# Substitutions in a minibinder against an excisionase-family protein

The target is an excisionase-family DNA binding domain-containing protein from *Balnearium lithotrophicum*.

Target sequence: MPTVREAFKKKFSIFITSFAEYLEELIPQKPFFSTEEVAEIFGVRPKTVRKWIYSGKVRATKLGTQWRIPRNELIEFAANNNSWLIE

Starting binder: QSYHKRFIRRNRKRARKGQKLIKKLDAYENGGEEEEEEEEDEEEEEEEEEEEEEEGEGLADLLQQAEKMMAQFESNIEEFKRMIEKLRAQ

Computed backbone of the complex, before any changes:
Amino acid sequence: MPTVREAFKKKFSIFITSFAEYLEELIPQKPFFSTEEVAEIFGVRPKTVRKWIYSGKVRATKLGTQWRIPRNELIEFAANNNSWLIE
Amino acid sequence: QSYHKRFIRRNRKRARKGQKLIKKLDAYENGGEEEEEEEEDEEEEEEEEEEEEEEGEGLADLLQQAEKMMAQFESNIEEFKRMIEKLRAQ
């Protein structure tokens, strides 16, 4: 019989996976995103997205004064639950 | 746009609470009572809406919280599925 602790961890994992799938569906089908666009998708402030970039959680290229974040980086970021949950 | 943002913010908060509860449950199983690495993120956006933790966080209290949160997760999982279907139909 699974303990309550084991049952909770399983349900939490399913919740997190479902949440990540929802976030992935929100990511539009285009190759690059601005920090503002990423902020809208993940429900955070643009400065939080910049923190993710500076800390290496999201890889991006700076074009002039603007960040360009590839779609594949956002997909990978959303799938890595620990990266966006903490912040 | 703003609808998705608020929905996501609410569920991120629930996810953080769930992760904290897992850490507390793991601490009890390992015989430790230390609550290390609490959230020092300084999330000033919603200081007024945070829920106070219940007093007397013994094991029985934590297990009761876990069962309550599992019911919430079930509801949220179904909600995510519905939202995904809606997005895919567009």

All structures and binding effects here, however plausible, are computed rather than measured.

## Step 1: K to Q at position 5, R to K at position 9

Problem: In the binder's first helix, K5 forms a salt bridge with target E40, and R9 grazes target G43. How do these substitutions compare with the parent, the best design so far?

Solution: Predicted binding is unchanged, so the parent stays. Q5 only brushes E40 and binder K9 has no lasting contact, suggesting that the bridge contributes little.

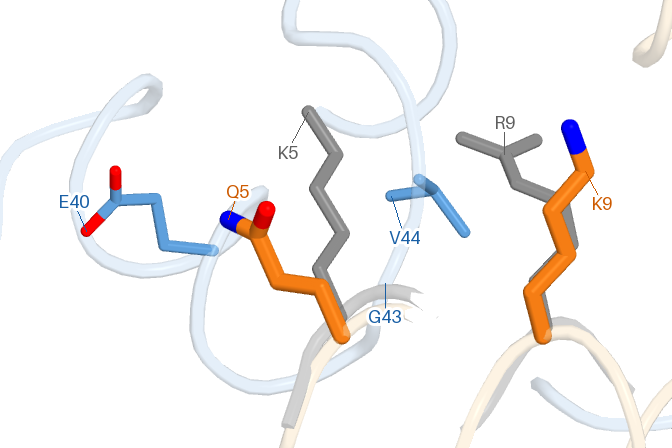
Substitutions at positions 5 and 9 near target E40, G43 and V44, with old side chains gray, new ones orange and target residues blue. Only one of the repeated predictions is pictured each time, with dashes for its possible hydrogen bonds; the text goes by what most predictions agree on, which may be fewer bonds.

## Step 2: L to W at position 21, F to L at position 73

Problem: Binder L21 touches target F8, while F73, in the third helix, sits against target F8, K11, F12 and F15. Does ring placement matter?

Solution: The calculation is indifferent, and the parent stays. Both replacements keep their partners, so position 73 may not need an aromatic ring.

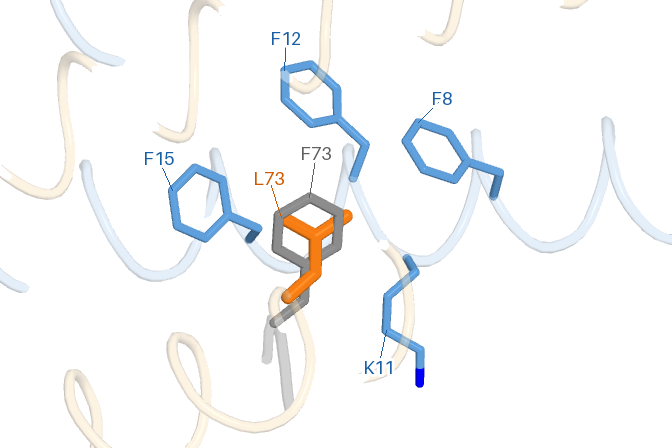
F to L at position 73, with target F8, K11, F12 and F15.

## Step 3: E to M at position 29, E to R at position 67

Problem: Binder E29 forms a salt bridge with target R5, and E67 skims target V4. What follows from replacing both acids?

Solution: Expected affinity holds level, and neither substitution is kept. M29 rests on R5 and R67 on V4, so either the bridge is dispensable or packing compensates.

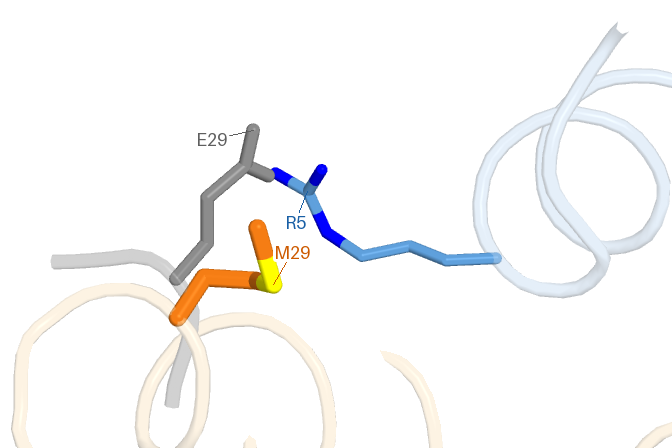
E to M at position 29, with target R5.

## Step 4: I to V at position 22, L to N at position 25

Problem: In the first helix, I22 contacts target F8, K9 and F12, and L25 contacts target R5. How do a shorter and a more polar side chain fare?

Solution: The predicted loss is large, and the parent stays. No reliable binding geometry emerges, so the new contacts are unknown. Reduced hydrophobic surface is a plausible cause.

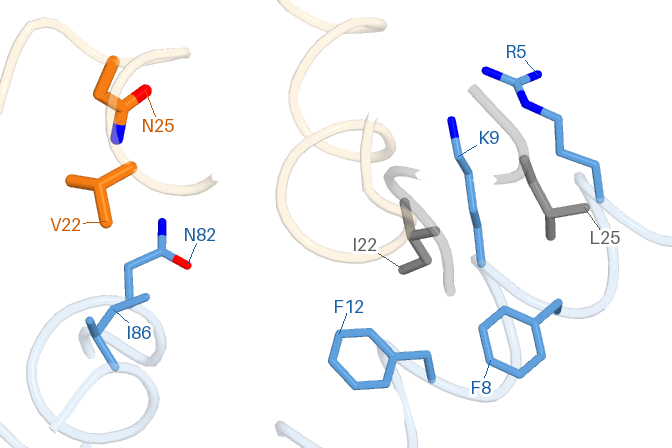
Substitutions at positions 22 and 25, overlaid on the parent's pose, with target R5, F8, K9 and F12.

## Step 5: H to N at position 4, I to V at position 8

Problem: Binder H4 hydrogen-bonds to target Y22 and touches L26, while binder I8 meets target F19, Y22, L23 and F42. What does shrinking both do?

Solution: It is predicted to improve binding, and this variant becomes the parent. N4 keeps the hydrogen bond and the L26 contact, while V8 exchanges Y22 for target G43. Smaller residues may seat the helix better, though neither can be credited alone.

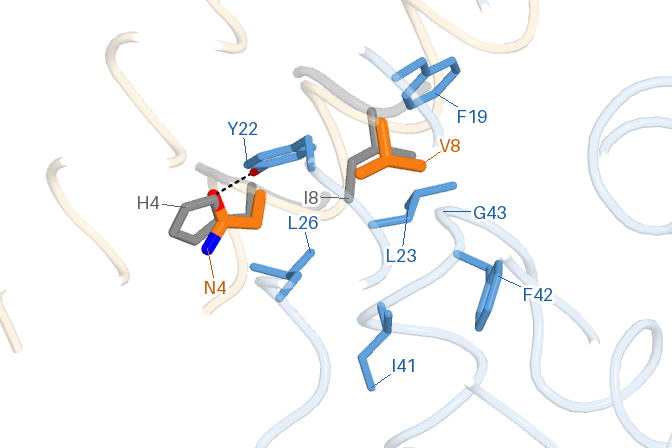
Substitutions at positions 4 and 8, with target F19, Y22, L23, L26, F42 and G43.

## Step 6: N to F at position 11, I to E at 22, A to L at 66, F to M at 73

Problem: Binder N11 touches target F19, while I22, A66 and F73 surround target F8. How does the interface respond?

Solution: The calculation strongly disfavors the set, which is dropped. Binder F11 and M73 keep their partners, and L66 adds target V4. E22 leaves target F12 and pairs with target K9, which loses its bridge to binder D26. A charge amid hydrophobic packing may be costly.

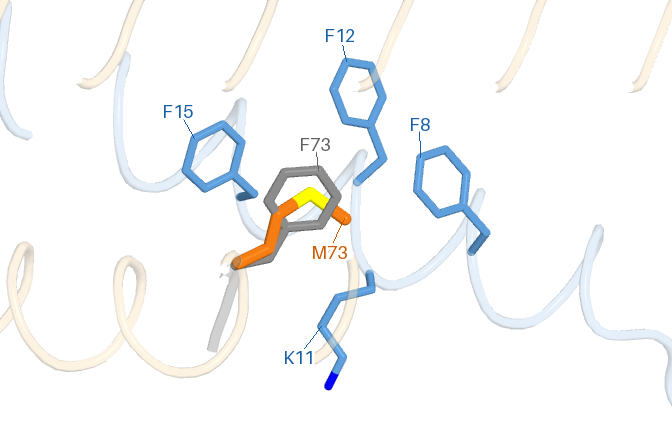
F to M at position 73, with target F8, K11, F12 and F15.

## Step 7: N to F at position 11, R to K at position 12

Problem: Both binder residues touch target F19, and R12 also hydrogen-bonds to the backbone of target W84. What is the effect?

Solution: Affinity is expected to fall sharply, so the parent stays. Both replacements still touch F19, but K12 lacks the hydrogen bond. Charge alone may not replace arginine's guanidinium group, or F11 may be too bulky.

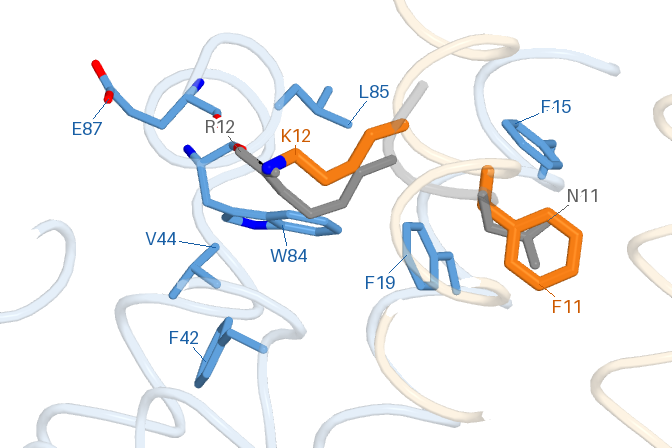
Substitutions at positions 11 and 12, with target F15, F19, W84 and L85.

## Step 8: R to T at position 12, L to F at 21, M to L at 69, I to M at 84

Problem: Binder R12 bonds to target W84, L21 and M69 touch target F8, and I84 meets target E21, Y22 and E25. How does this set fare?

Solution: It brings a large predicted loss and is discarded. T12 bonds to the backbone of target F42 instead, F21 and L69 stay on F8, and M84 loses E25. The missing W84 bond is again a suspect.

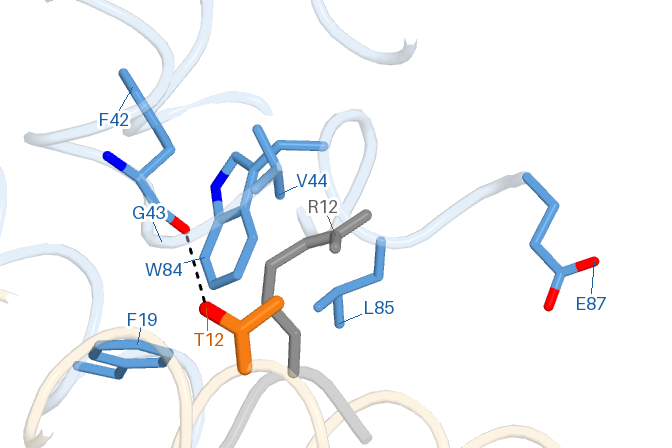
R to T at position 12, with target F19, F42 and W84.

## Step 9: N to Y at position 4, R to F at position 14

Problem: Binder N4 bonds to target Y22 and touches L26, while binder R14 lies against target F15. What do aromatic rings do here?

Solution: They are neutral in the calculation and are not kept. Y4 retains L26 without the hydrogen bond, and F14 stays on F15. Both positions seem to tolerate bulk.

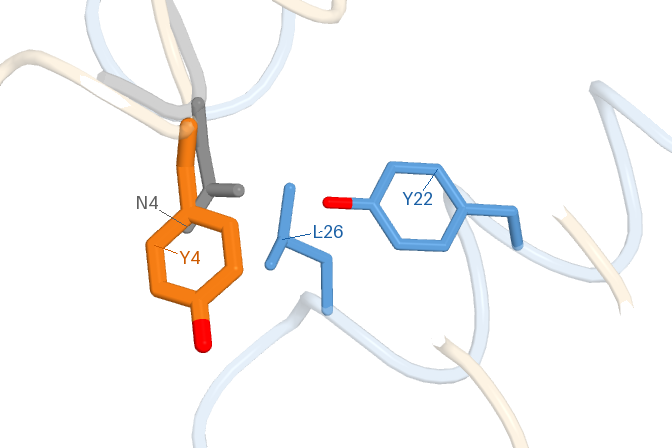
N to Y at position 4, with target Y22 and L26.

## Step 10: L to I at position 25, E to R at position 45

Problem: Binder L25 contacts target R5, and E45, in the second helix, grazes target T48 and E87. Do branching and charge reversal matter?

Solution: Predicted binding is about the same, and the parent stays. I25 still meets R5, probably supplying similar hydrophobic surface, while binder R45 finds no stable partner.

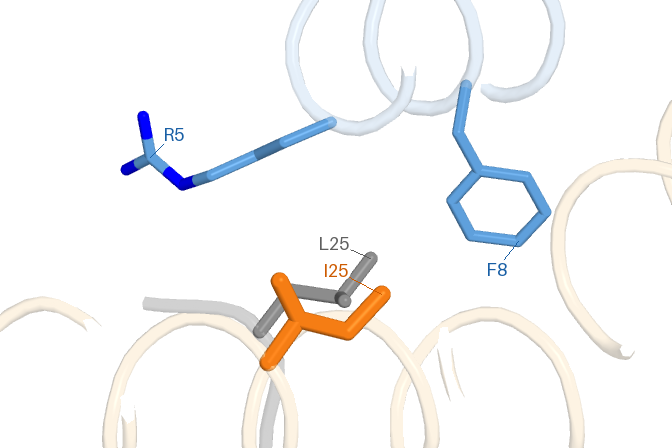
L to I at position 25, with target R5 and F8.

## Step 11: V to I at position 8, R to D at 12, E to D at 44, L to F at 63

Problem: Binder V8 and R12 adjoin target F19, E44 engages target R45, K47 and K51, and L63 touches target V4. What results?

Solution: The set is predicted to impair binding and is dropped. I8 trades target G43 for Y22, F63 keeps V4, D44 disengages, and D12 only skims target F19 and W84. Lost polar contacts may be responsible.

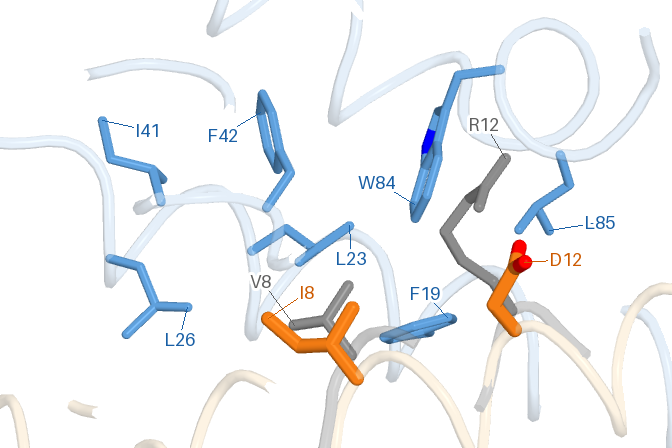
Substitutions at positions 8 and 12, with target F19, L23, F42 and W84.

## Step 12: D to Q at position 26, E to L at 44, E to V at 67, I to S at 77

Problem: Binder D26 forms salt bridges with target R5 and K9, and E44 with target K51. E67 brushes target V4, and I77 covers target I14, F15 and S18. What happens?

Solution: The variant is heavily disfavored by the calculation, and the parent stays. It cannot be placed reliably on the target. Removing salt bridges and putting serine against a largely hydrophobic patch could both contribute.

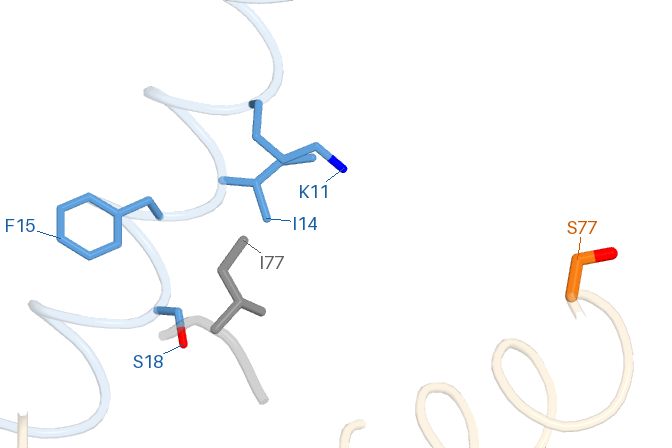
I to S at position 77, overlaid on the parent's pose, with target I14, F15 and S18.

## Step 13: S to K at position 2, K to Y at 5, D to Y at 26, I to Y at 84

Problem: Binder S2 and K5 lie by target E40, D26 pairs with target R5 and K9, and I84 meets target E21, Y22 and E25. How do the replacements compare?

Solution: They are expected to reduce affinity and are not kept. K2 grazes E40 and Y5 adds target V44, but Y26 disengages and Y84 loses Y22. The target's basic patch probably prefers an acid at position 26.

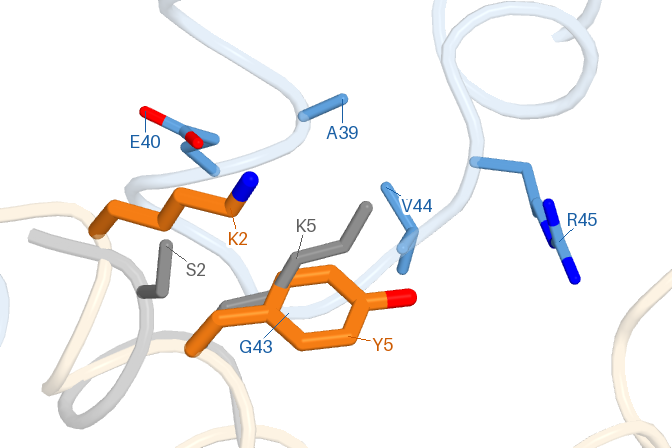
Substitutions at positions 2 and 5, with target E40, G43 and V44.

## Step 14: E to F at position 67, F to Y at 73, E to K at 74, M to F at 83

Problem: Along the third helix, E67 skims target V4, F73 meets the target's phenylalanines, E74 pairs with target K11, and M83 touches target Y22. What is the outcome?

Solution: A large predicted loss leaves the parent in place. The new rings all contact the same partners, but K74 has none. Repulsion from K11 is a likely factor, and burying the Y73 hydroxyl may be another.

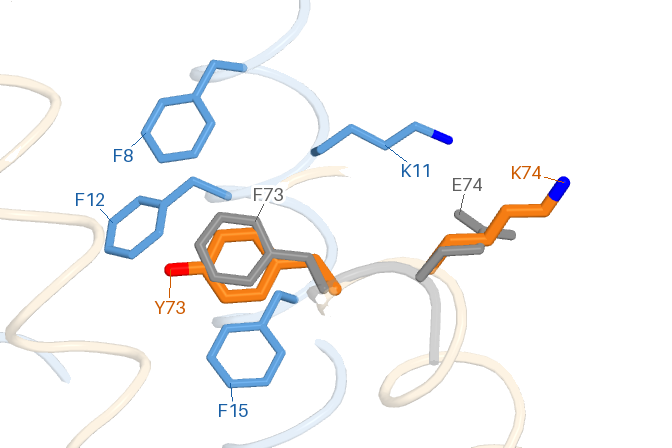
Substitutions at positions 73 and 74, with target F8, K11, F12 and F15.

## Step 15: N to L at position 4, A to M at position 15

Problem: Binder N4 bonds to target Y22, and A15 touches target L85. What does added hydrophobic bulk do?

Solution: It is predicted to impair binding severely, so the parent stays. L4 meets Y22 without a hydrogen bond, and M15 leaves L85 for target F15, I16 and F19. Binder R12 loses its bond to target W84, suggesting that methionine displaces the helix.

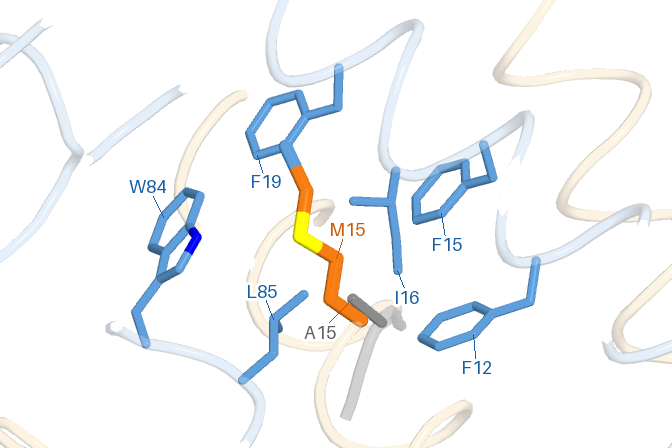
A to M at position 15, with target F15, I16, F19, W84 and L85.

## Step 16: A to R at position 15, L to I at 63, F to L at 80, L to F at 87

Problem: Binder A15 touches target L85, L63 touches target V4, and F80 and L87 flank target Y22. How does this combination fare?

Solution: Expected affinity drops steeply, and the set is discarded. I63, L80 and F87 keep their partners, while R15 reaches target F12, I16 and N81. Binder R12 again loses target W84, which points to crowding at position 15 without isolating it.

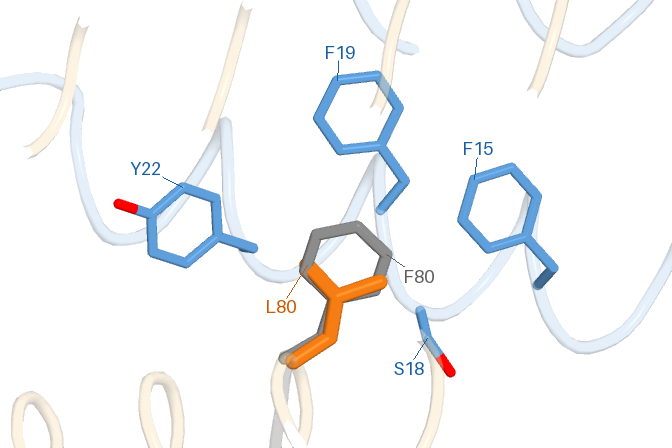
F to L at position 80, with target F15, S18, F19 and Y22.

## Step 17: K to A at position 5, N to A at 11, E to G at 39, E to D at 40

Problem: Binder K5 rests on target E40 and G43, and N11 on target F19. The binder's loop residues E39 and E40 have no lasting target contact. What does trimming them all do?

Solution: The variant is favored by the calculation and becomes the parent. A5 keeps target E40, A11 keeps F19, and binder A15 gains target F15, while the loop stays unengaged. The contacts explain little, though alanine may stabilize the helix and let it sit closer.

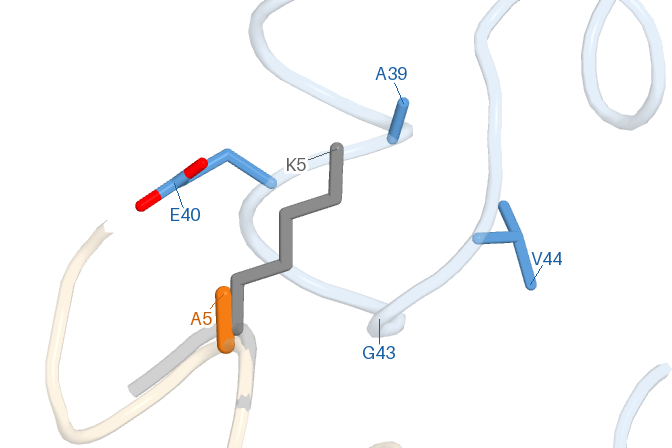
K to A at position 5, with target E40, G43 and V44.

## The resulting design

The best design overall carries the substitutions of steps 5 and 17, which are expected to enhance affinity over the start. Its interface is modelled with confidence.

Final binder: QSYNARFVRRARKRARKGQKLIKKLDAYENGGEEEEEEGDDEEEEEEEEEEEEEEGEGLADLLQQAEKMMAQFESNIEEFKRMIEKLRAQ

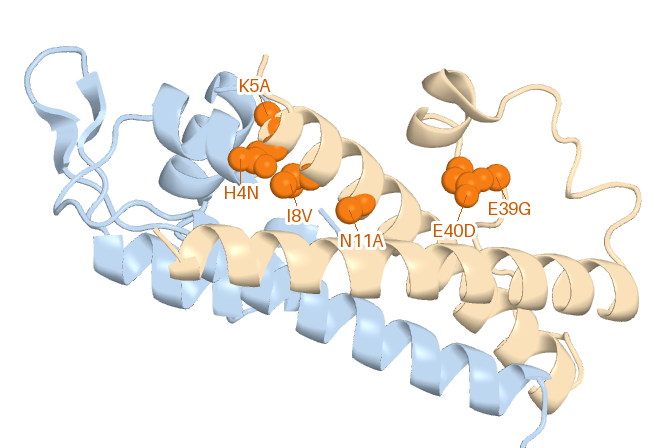
The final complex, with the target pale blue, the binder pale orange and side chains that differ from the start as orange spheres.

## What this target wants

The predictions favor hydrophobic cover for target F8, F12, F15, F19 and Y22, supplied by binder V8 and I22 in the first helix and M70, F73, I77, F80, I84 and L87 in the third. Around this core they favor arginine at position 12 for the target's W84 backbone, and acids at 26 and 74 for target R5, K9 and K11. Compact residues suit binder positions 4, 5, 8, 11 and 15, although 4 also accepts tyrosine.

The calculation disfavors variants that replace R12, add bulk at 11 or 15, put polar residues at 22, 25 or 77, or remove the acid at 26 or 74. Because every step combines substitutions, each of these preferences remains an inference.